The target is the PTS EIIA type-2 domain-containing protein from Streptomyces.

Target sequence: MLSGYLTEETVSVRLGAGDKEGAIHEMARLLARSGKVADVDELVATALRREEQGTTGLGEEIAIPHAKTDAVTAPVVGFARSAEGIEWGSLDGTRAKLVFMIAVPEAAAGDEHLRILALLSRKLMDTGFRERLTAAADESAVLGVLREVG

The starting binder is an antibody Fv, with VH and VL each numbered sequentially: VH: QVQLLESGGKLVKPGGSLRLSCAASGFTKSDPHSIWIRQAPGKGLEWISYINNYDGFKIYADSLMGRFTISRDNAKNSLYLQMNSLRTEDTAVYYCARYEQKKKKKKRPGYQIDHWGQGTLVTVSS VL: DIVMTQSPLSLPVTPGEPASISCRSSQSSPRKYRSRRYEWYLQKPGQSPQLLIYLGDNRASGVPDRFSGSGSGTDFTLKISRVEAEDAGVYYCMQRLLFLSTFGGGTKVEIK

The two are predicted to dock like this:
Amino acid sequence: MLSGYLTEETVSVRLGAGDKEGAIHEMARLLARSGKVADVDELVATALRREEQGTTGLGEEIAIPHAKTDAVTAPVVGFARSAEGIEWGSLDGTRAKLVFMIAVPEAAAGDEHLRILALLSRKLMDTGFRERLTAAADESAVLGVLREVG
Amino acid sequence: QVQLLESGGKLVKPGGSLRLSCAASGFTKSDPHSIWIRQAPGKGLEWISYINNYDGFKIYADSLMGRFTISRDNAKNSLYLQMNSLRTEDTAVYYCARYEQKKKKKKRPGYQIDHWGQGTLVTVSS
Amino acid sequence: DIVMTQSPLSLPVTPGEPASISCRSSQSSPRKYRSRRYEWYLQKPGQSPQLLIYLGDNRASGVPDRFSGSGSGTDFTLKISRVEAEDAGVYYCMQRLLFLSTFGGGTKVEIK
């Protein structure tokens, strides 16, 4: 269940960063509020190395940077919303306004972060779901929408 | 010369299992995205599943989840489809294909399916 | 849950005349962006499918100028300005959304 990986502490209705690297840093700090991030700098480095292999921008104004690293002590997911959008190199040319980050420890089951990514990707195909995430007034309302995943 | 070659198609009884292979050659760049597509006799194209060669992220068509498993062996430049609990409606020609990233000067790179194998026939019949 | 509805199912055409094939996505909310999520494929008799149009309106390498793609919202069209005998086959539209792909049912173009 996705809701087991998120709390109000890892959700923000305001992503302030103006570019992808800054957004990945901000998302990593957001995840750190969970108490599950032992090394923010290593989490960022791992996510950026993954990004070099191919964009994590899914299109439809969505990005889901992710990492498997012992920089986190347990699986954790974060979400942030950018009003202006962030260039993510998505194939459909859209900027990312809905940004998730998925992080799991190296000891996690071999593809746990990919299962979470697949779950999110399927739900995010629903335009009504995306619209509710965009319109949610605060972090509590966002979390309420995200509890539908899973 | 870019080539994709499927193999492993044969006659199998309902409830059986079969593994298909797809060998790739002649690619000058890393192929980041691989897919399986099938076509039942006299019918249209049906996308089955996707896998990337970065971290192994994979997705399946909803109707096939739990029965089919896509995988890659990057050292052998090979793609696989493990098919279990086969049904007569799985009878089809199975194609492997790849999204190849194209770079354009003023445009973002596009992914499109411009490399298809010739297909391998799977027949599921008593 | 995307369904791609293609029409017509069969299209007999006299050589030299134009042809038009339509495809509609079951998306509940059309996007304002150009129709970057759809592609067109041709399967000639006895052959594997081949890409004609990608990202809505870009011709794939080697595809003649007589082929063009267009669309807005949920409606997509492939046009052939002057059909030639070699254009016979089954045409498929396809929509890709978040790496998930859905093909239309196909349109068989026959040369009269």

Everything said here about structure and binding comes from computed predictions; none of it has been measured.

## Step 1: VH F57I with VL S29G/R36Y/L98I

Four mutations go in together. In the start, VH F57 in CDR-H2 lies against target L117 and A118. VL L98 in CDR-L3 sits in a greasy patch made by target L58, E60, S121, L124 and M125. VL R36 in CDR-L1 hydrogen-bonds to the backbone of target D92, while VL S29 has no lasting contact.

If the binder is given all four, it will likely bind the target worse, so the start remains the running best. VH I57 keeps L117 but loses A118, VL I98 loses S121, and VL Y36 no longer holds D92. VH D55, though unchanged, also drops its hydrogen bond to target H66. A plausible reading is that the smaller, non-aromatic I57 covers less of the surface, but the mutations can't be separated.

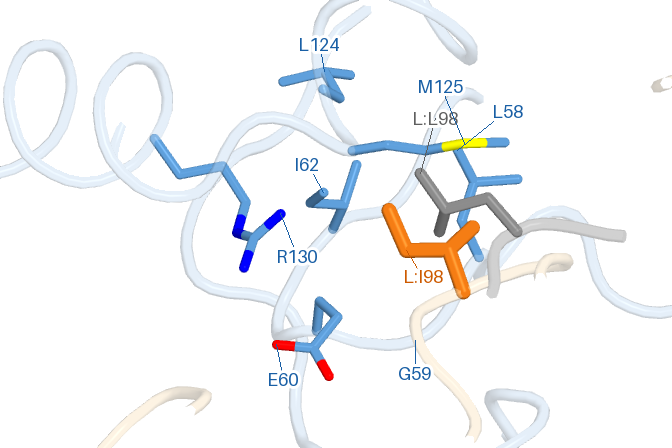
VL L98I beside target residues L58, E60, L124 and M125, with the old side chain in gray, the new one in orange and the target in blue. In every panel, a dashed line is a polar contact in that particular model; the description keeps to bonds found in a majority of the models.

## Step 2: VH D55L

This mutation stands alone. VH D55, in CDR-H2, forms a salt bridge with target R50 and a hydrogen bond with target H66.

Introduce D55L and what you get is a predicted decline in binding; the running best is unchanged. VH L55 now rests on target H66 and K68, and the whole binder settles into a somewhat different pose. New contacts appear elsewhere, including VH Y54 on R50 and VH P109 on G89, yet they don't seem to compensate. The likely reason is charge: leucine can't pair with an arginine.

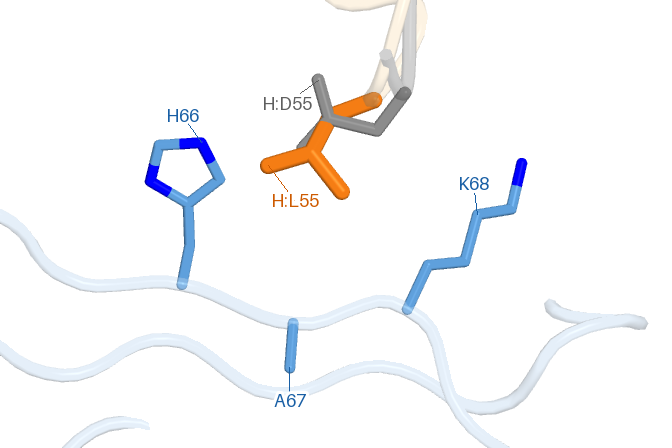
VH D55L near target residues H66, A67 and K68, with the old binder laid onto the new pose.

## Step 3: VH F57T with VL R36N

VH F57 is again the residue against target L117 and A118, and VL R36 again the one bonded to the D92 backbone. Both become smaller, uncharged polar residues.

In the F57T/R36N variant, the modelled bond with the target is far weaker than in the running best, which is kept. The model no longer places the binder with any confidence, so there are no new contacts to interpret. Threonine offers much less nonpolar surface to L117 and A118 than phenylalanine, which may be part of the trouble, but the loss of R36 could contribute too.

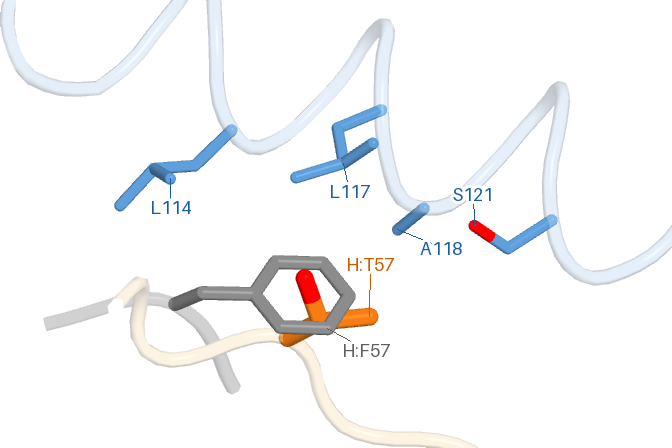
VH F57T near target residues L114, L117, A118 and S121.

## Step 4: VH Y54F/R108K/P109K with VL R37S

VH Y54 packs against target Q53 and G54. In CDR-H3, VH R108 lies on target G93 and VH P109 grazes L91. VL R37 in CDR-L1 makes a salt bridge with target E60.

Per the model, binding after these four mutations, relative to the running best, moves downward, and the design isn't carried forward. The pose shifts. VH F54 touches R50 and Q53, VH K108 finds no lasting partner, and VH K109 only brushes G93. VL S37 is left without a contact. Losing the charge pair with E60 is a reasonable suspect, since serine is neutral, but the step doesn't isolate it.

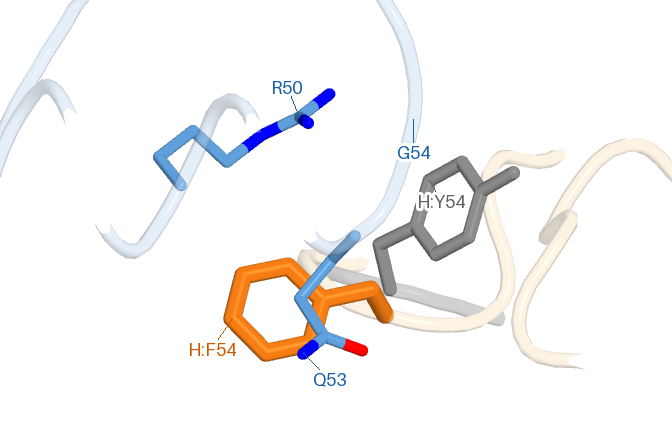
VH Y54F near target residues R50, Q53 and G54.

## Step 5: VH R108V

Here VH R108 changes by itself. In the running best it lies against target G93.

If the binder is given R108V, it will likely bind the target no differently, and the running best stays put. VH V108 makes only slight contact with D92, while VL F99 picks up target L58. The arginine had no charge partner on the target, which may explain why its removal costs so little.

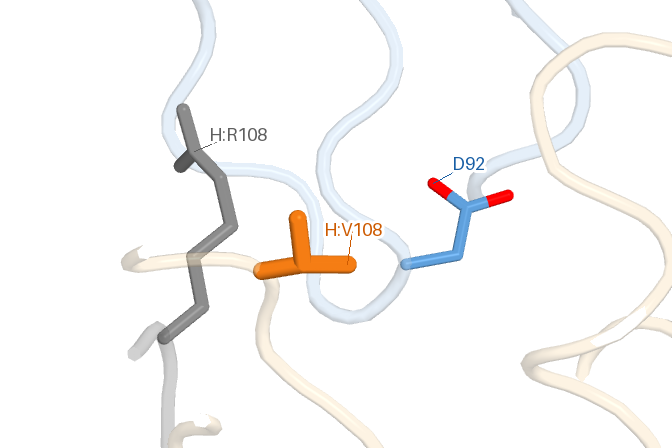
VH R108V near target residue D92, with the old binder laid onto the new pose.

## Step 6: VL L98M

VL L98 returns, this time alone. It still sits among target L58, E60, S121, L124 and M125.

Introduce L98M and what you get is a predicted improvement in binding, and this design becomes the running best. VL M98 keeps every one of those neighbors except S121. Around it, VH Y54 gains R50, VH P109 gains G93 and VL F99 gains L58. Methionine is nonpolar, like leucine, but longer and more flexible, so it may suit this mostly greasy patch better.

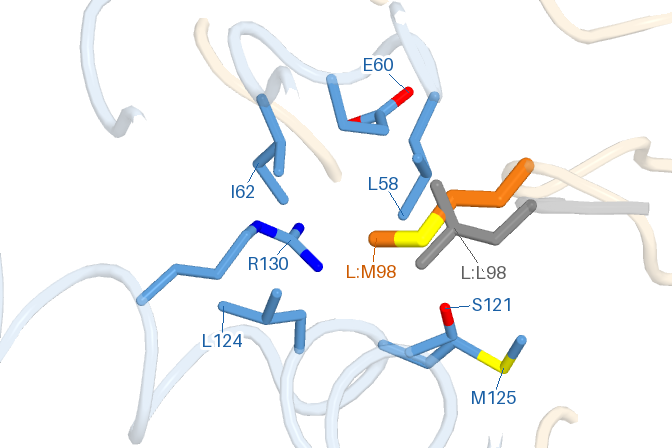
VL L98M among target residues L58, E60, S121, L124 and M125.

## Step 7: VH R108V

The step 5 mutation is now tried on the new background, where VH R108 has no lasting contact with the target.

In the R108V variant, the predicted bond with the target is as strong as in the running best, so nothing is carried forward. VH V108 finds no partner either. VH H33 loses target L91 and VH P109 loses G93, while VL R37 is no longer near the like charge of target R130. The even result fits a side chain that wasn't doing much at the interface.

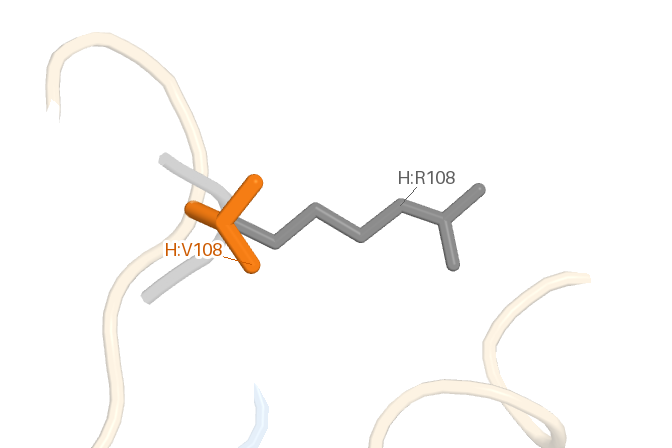
VH R108V, with no target residue close enough to be drawn.

## Step 8: VL S28R/Y33P

Both mutations fall in CDR-L1. VL S28 lightly touches target T127, and VL Y33 packs against target E61 and T94.

Per the model, binding after S28R/Y33P, relative to the running best, moves downward; the running best holds. VL R28 gains a hydrogen bond from its own backbone to T127, but VL P33 touches nothing lasting. VL I2 and M98 add contacts with M125 and I62, and VH H33 loses L91. The small proline can't replace the broad aromatic surface of tyrosine, which probably matters here, though S28R came with it.

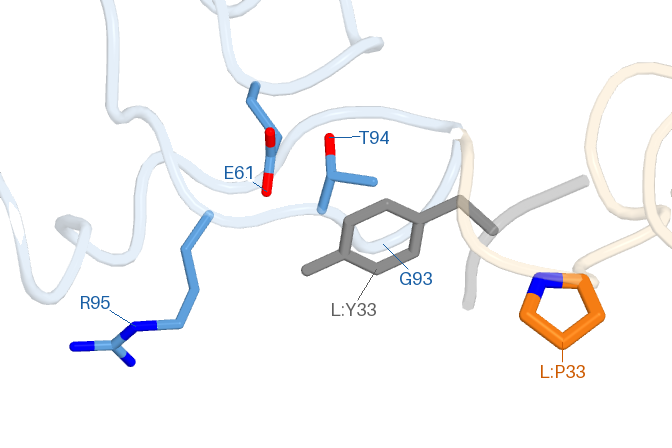
VL Y33P near target residues E61, G93, T94 and R95.

## Step 9: VH P109G

VH P109, in CDR-H3, packs on target G93 in the running best. Glycine removes its side chain altogether.

If the binder is given P109G, it will likely bind the target no differently, and the running best is retained. VH G109 grazes L91, and VL R37 adds packing against E60. The proline's small contact seems dispensable.

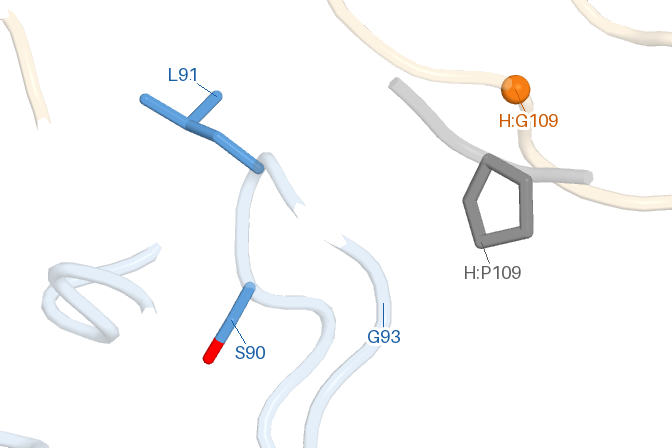
VH P109G near target residues S90, L91 and G93.

## Step 10: VH Y54L/D55Q

These neighbors in CDR-H2 do a good deal of work. VH Y54 covers target R50, Q53 and G54. VH D55 pairs with R50, hydrogen-bonds to H66 and touches L114.

Introduce Y54L/D55Q and what you get is a large predicted decline in binding, leaving the running best in place. VH L54 keeps only Q53. VH Q55 still lies against R50, but without the salt bridge. Farther along, VH D62 loses its own salt bridge with target R122. Glutamine is polar but uncharged, so the missing charge on R50 is a likely contributor, alongside the lost tyrosine.

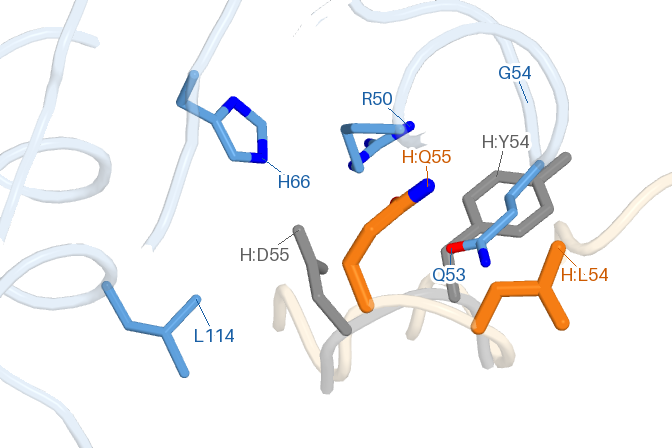
VH Y54L/D55Q near target residues R50, Q53, G54, H66 and L114.

## Step 11: VH R108V/P109I with VL L97H/L100V

VH R108 has no lasting contact, and VH P109 sits on target G93. In CDR-L3, VL L97 packs against target E60 and M125, and VL L100 against M125.

In this four-mutation variant, the predicted bond with the target is stronger than in the running best, and the design replaces it. VH V108 now takes over G93, VH I109 skims D92, and VH Y111 gains D92. VL H97 touches E60 and M125 only lightly, while VL V100 stays on M125. R108V alone made no difference earlier, so the gain probably depends on the other mutations or on the combination. The contacts don't show which.

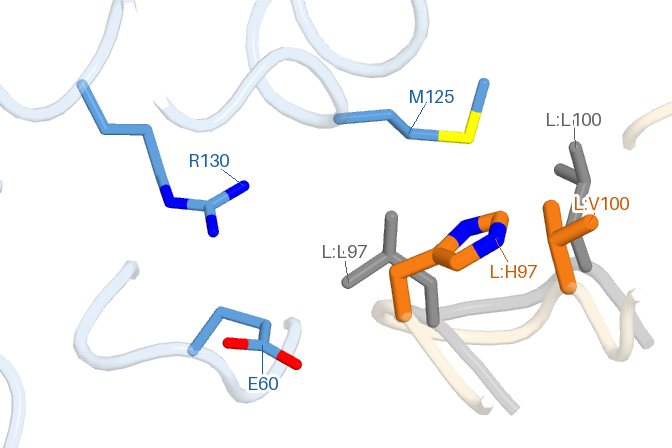
VL L97H/L100V near target residues E60, M125 and R130.

## Step 12: VH F57M with VL S29L/P30Y/F99I

VH F57 now reaches target L117, A118 and S121. VL F99 lies on target L58 and L91, while VL S29 and P30 have no lasting contacts.

Per the model, binding after these four mutations, relative to the running best, moves sharply downward, and they are dropped. VH M57 keeps only L117. VL I99 merely skims L58 and L91, VL L29 brushes E60, and VL Y30 reaches nothing. Two aromatic rings are lost at once, and that may be the cost, but the share of each is unknown.

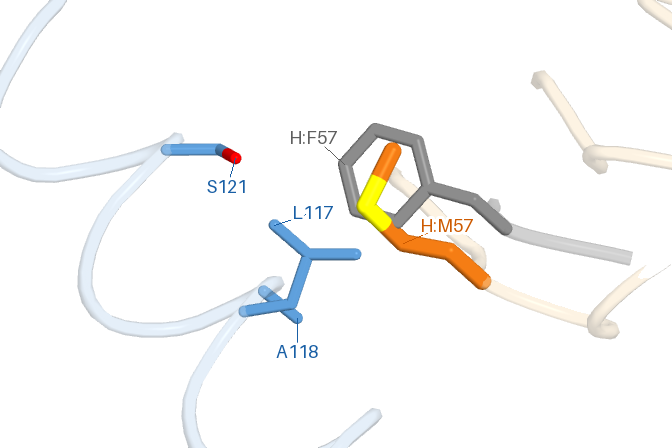
VH F57M near target residues L117, A118 and S121.

## Step 13: VH F57M/G110N

F57M appears again, now with a change in CDR-H3. VH F57 has the same three neighbors as before, and VH G110 just touches target L91 and D92.

If the binder is given F57M/G110N, it will likely bind the target much worse, so the running best stands. VH M57 is again left with L117 alone, and VH N110 loses its light contacts. VL H97 gains a hydrogen bond to the backbone of M125, without evident rescue. F57M is common to this decline and the last, which makes it a suspect, not a proven cause.

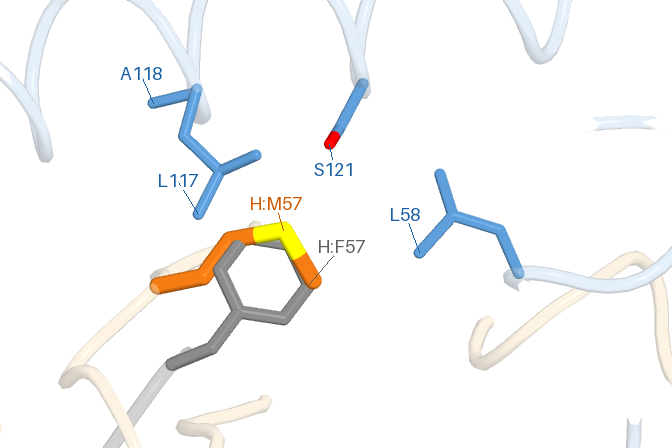
VH F57M near target residues L58, L117, A118 and S121.

## Step 14: VH Y54I/G110K with VL P30F/R37N

VH Y54 packs on target Q53 and G54, and VH G110 skims L91 and D92. VL P30 is idle. VL R37 pairs with E60, though it also sits near the like charge of R130.

Introduce these four mutations and what you get is a large predicted decline in binding; the running best is kept. VH I54 touches R50 and Q53 but not G54, and VH K110 has no lasting partner. VL F30 gains E61, R130 and E131, and VL H97 gains E60 and M125. VL N37 only grazes E60. Asparagine carries no charge to pair with E60, a plausible part of the loss that the new contacts don't offset.

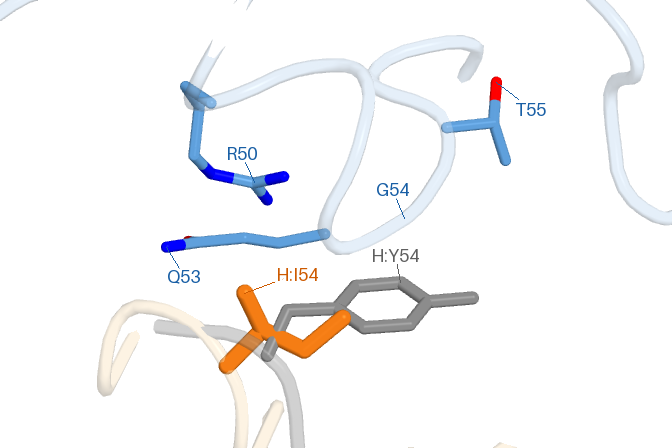
VH Y54I near target residues R50, Q53, G54 and T55.

## Step 15: VH N52D/Y54F with VL S28L/V100T

VH N52 lightly touches target R50, and VH Y54 packs on Q53 and G54. VL S28 grazes T127, and VL V100 packs on M125.

In this variant, the modelled bond with the target is far weaker than in the running best, which remains. The pose shifts. VH F54 covers R50, Q53 and G54, yet VH D52 and VL L28 have no lasting contacts, and VL T100 only skims M125. VH Q101 and Y111 also lose L91 and D92, respectively. Polar threonine suits M125 less well than valine, but that alone hardly explains so large a drop, and the contacts don't settle it.

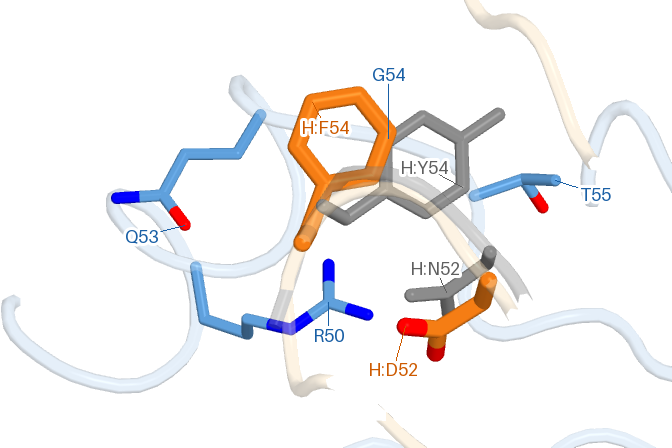
VH N52D/Y54F near target residues R50, Q53, G54 and T55.

## Step 16: VH D55E/K58A

VH D55 holds target R50 through a salt bridge and H66 through a hydrogen bond. VH K58, also in CDR-H2, has no lasting contact.

Per the model, binding after D55E/K58A, relative to the running best, moves upward, and the design is carried forward. VH E55 keeps the salt bridge with R50, gives up H66 and packs on L114. VH A58 still touches nothing. Glutamate retains the negative charge on a longer side chain, which may help it serve both R50 and L114, though K58A could share the credit.

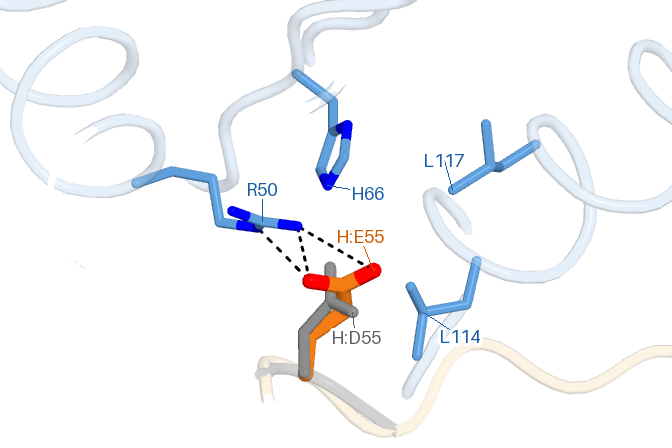
VH D55E near target residues R50, H66, L114 and L117.

## The overall best

The step 16 design is the overall best, predicted to bind far better than the start. It combines VH D55E/K58A/R108V/P109I with VL L97H/L98M/L100V.

Final design: VH: QVQLLESGGKLVKPGGSLRLSCAASGFTKSDPHSIWIRQAPGKGLEWISYINNYEGFAIYADSLMGRFTISRDNAKNSLYLQMNSLRTEDTAVYYCARYEQKKKKKKVIGYQIDHWGQGTLVTVSS VL: DIVMTQSPLSLPVTPGEPASISCRSSQSSPRKYRSRRYEWYLQKPGQSPQLLIYLGDNRASGVPDRFSGSGSGTDFTLKISRVEAEDAGVYYCMQRHMFVSTFGGGTKVEIK

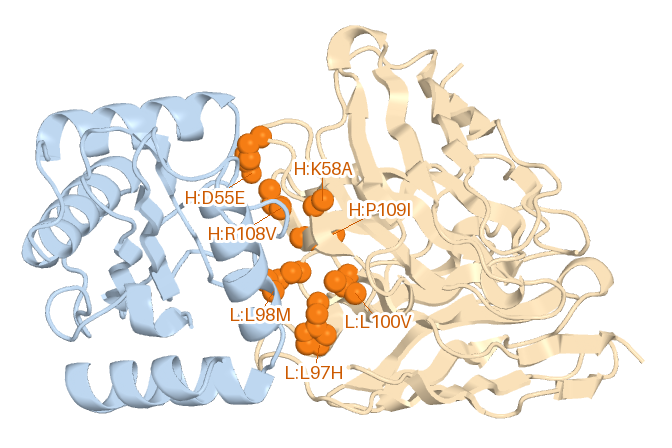
The whole final complex, with the target in pale blue, the binder in pale orange and the side chains that differ from the start as orange spheres.

## What this target wants from a binder

The predictions favor an acidic side chain at VH 55, facing target R50. Leucine there is worse on its own, glutamine fails alongside a second mutation, and glutamate succeeds alongside K58A. They also favor phenylalanine at VH 57, against L117 and A118: isoleucine, threonine and methionine all appear in declining designs, though never alone. Tyrosine at VH 54 looks worth keeping by the same incomplete evidence, since phenylalanine, leucine and isoleucine all come with losses in mixed sets.

On the light chain, VL 98 wants a long, flexible, nonpolar side chain for the patch around L58, L124 and M125. Methionine there has the clearest support, because it improves the prediction by itself. VL R37 supplies a positive charge for E60, and VL Y33 an aromatic surface near T94; replacing either coincides with a decline, always in company. At VL 100, a nonpolar residue facing M125 seems sensible, with valine in a gain and threonine in a loss.

VH 108 is forgiving: arginine and valine are predicted to be equivalent in two separate tests. VH 109 tolerates glycine, and isoleucine there belongs to an improved set. What to avoid, then, is neutralizing the charges that face R50 and E60, or trimming the aromatic residue over L117 and A118. New contacts elsewhere repeatedly fail to make up for such changes in these predictions.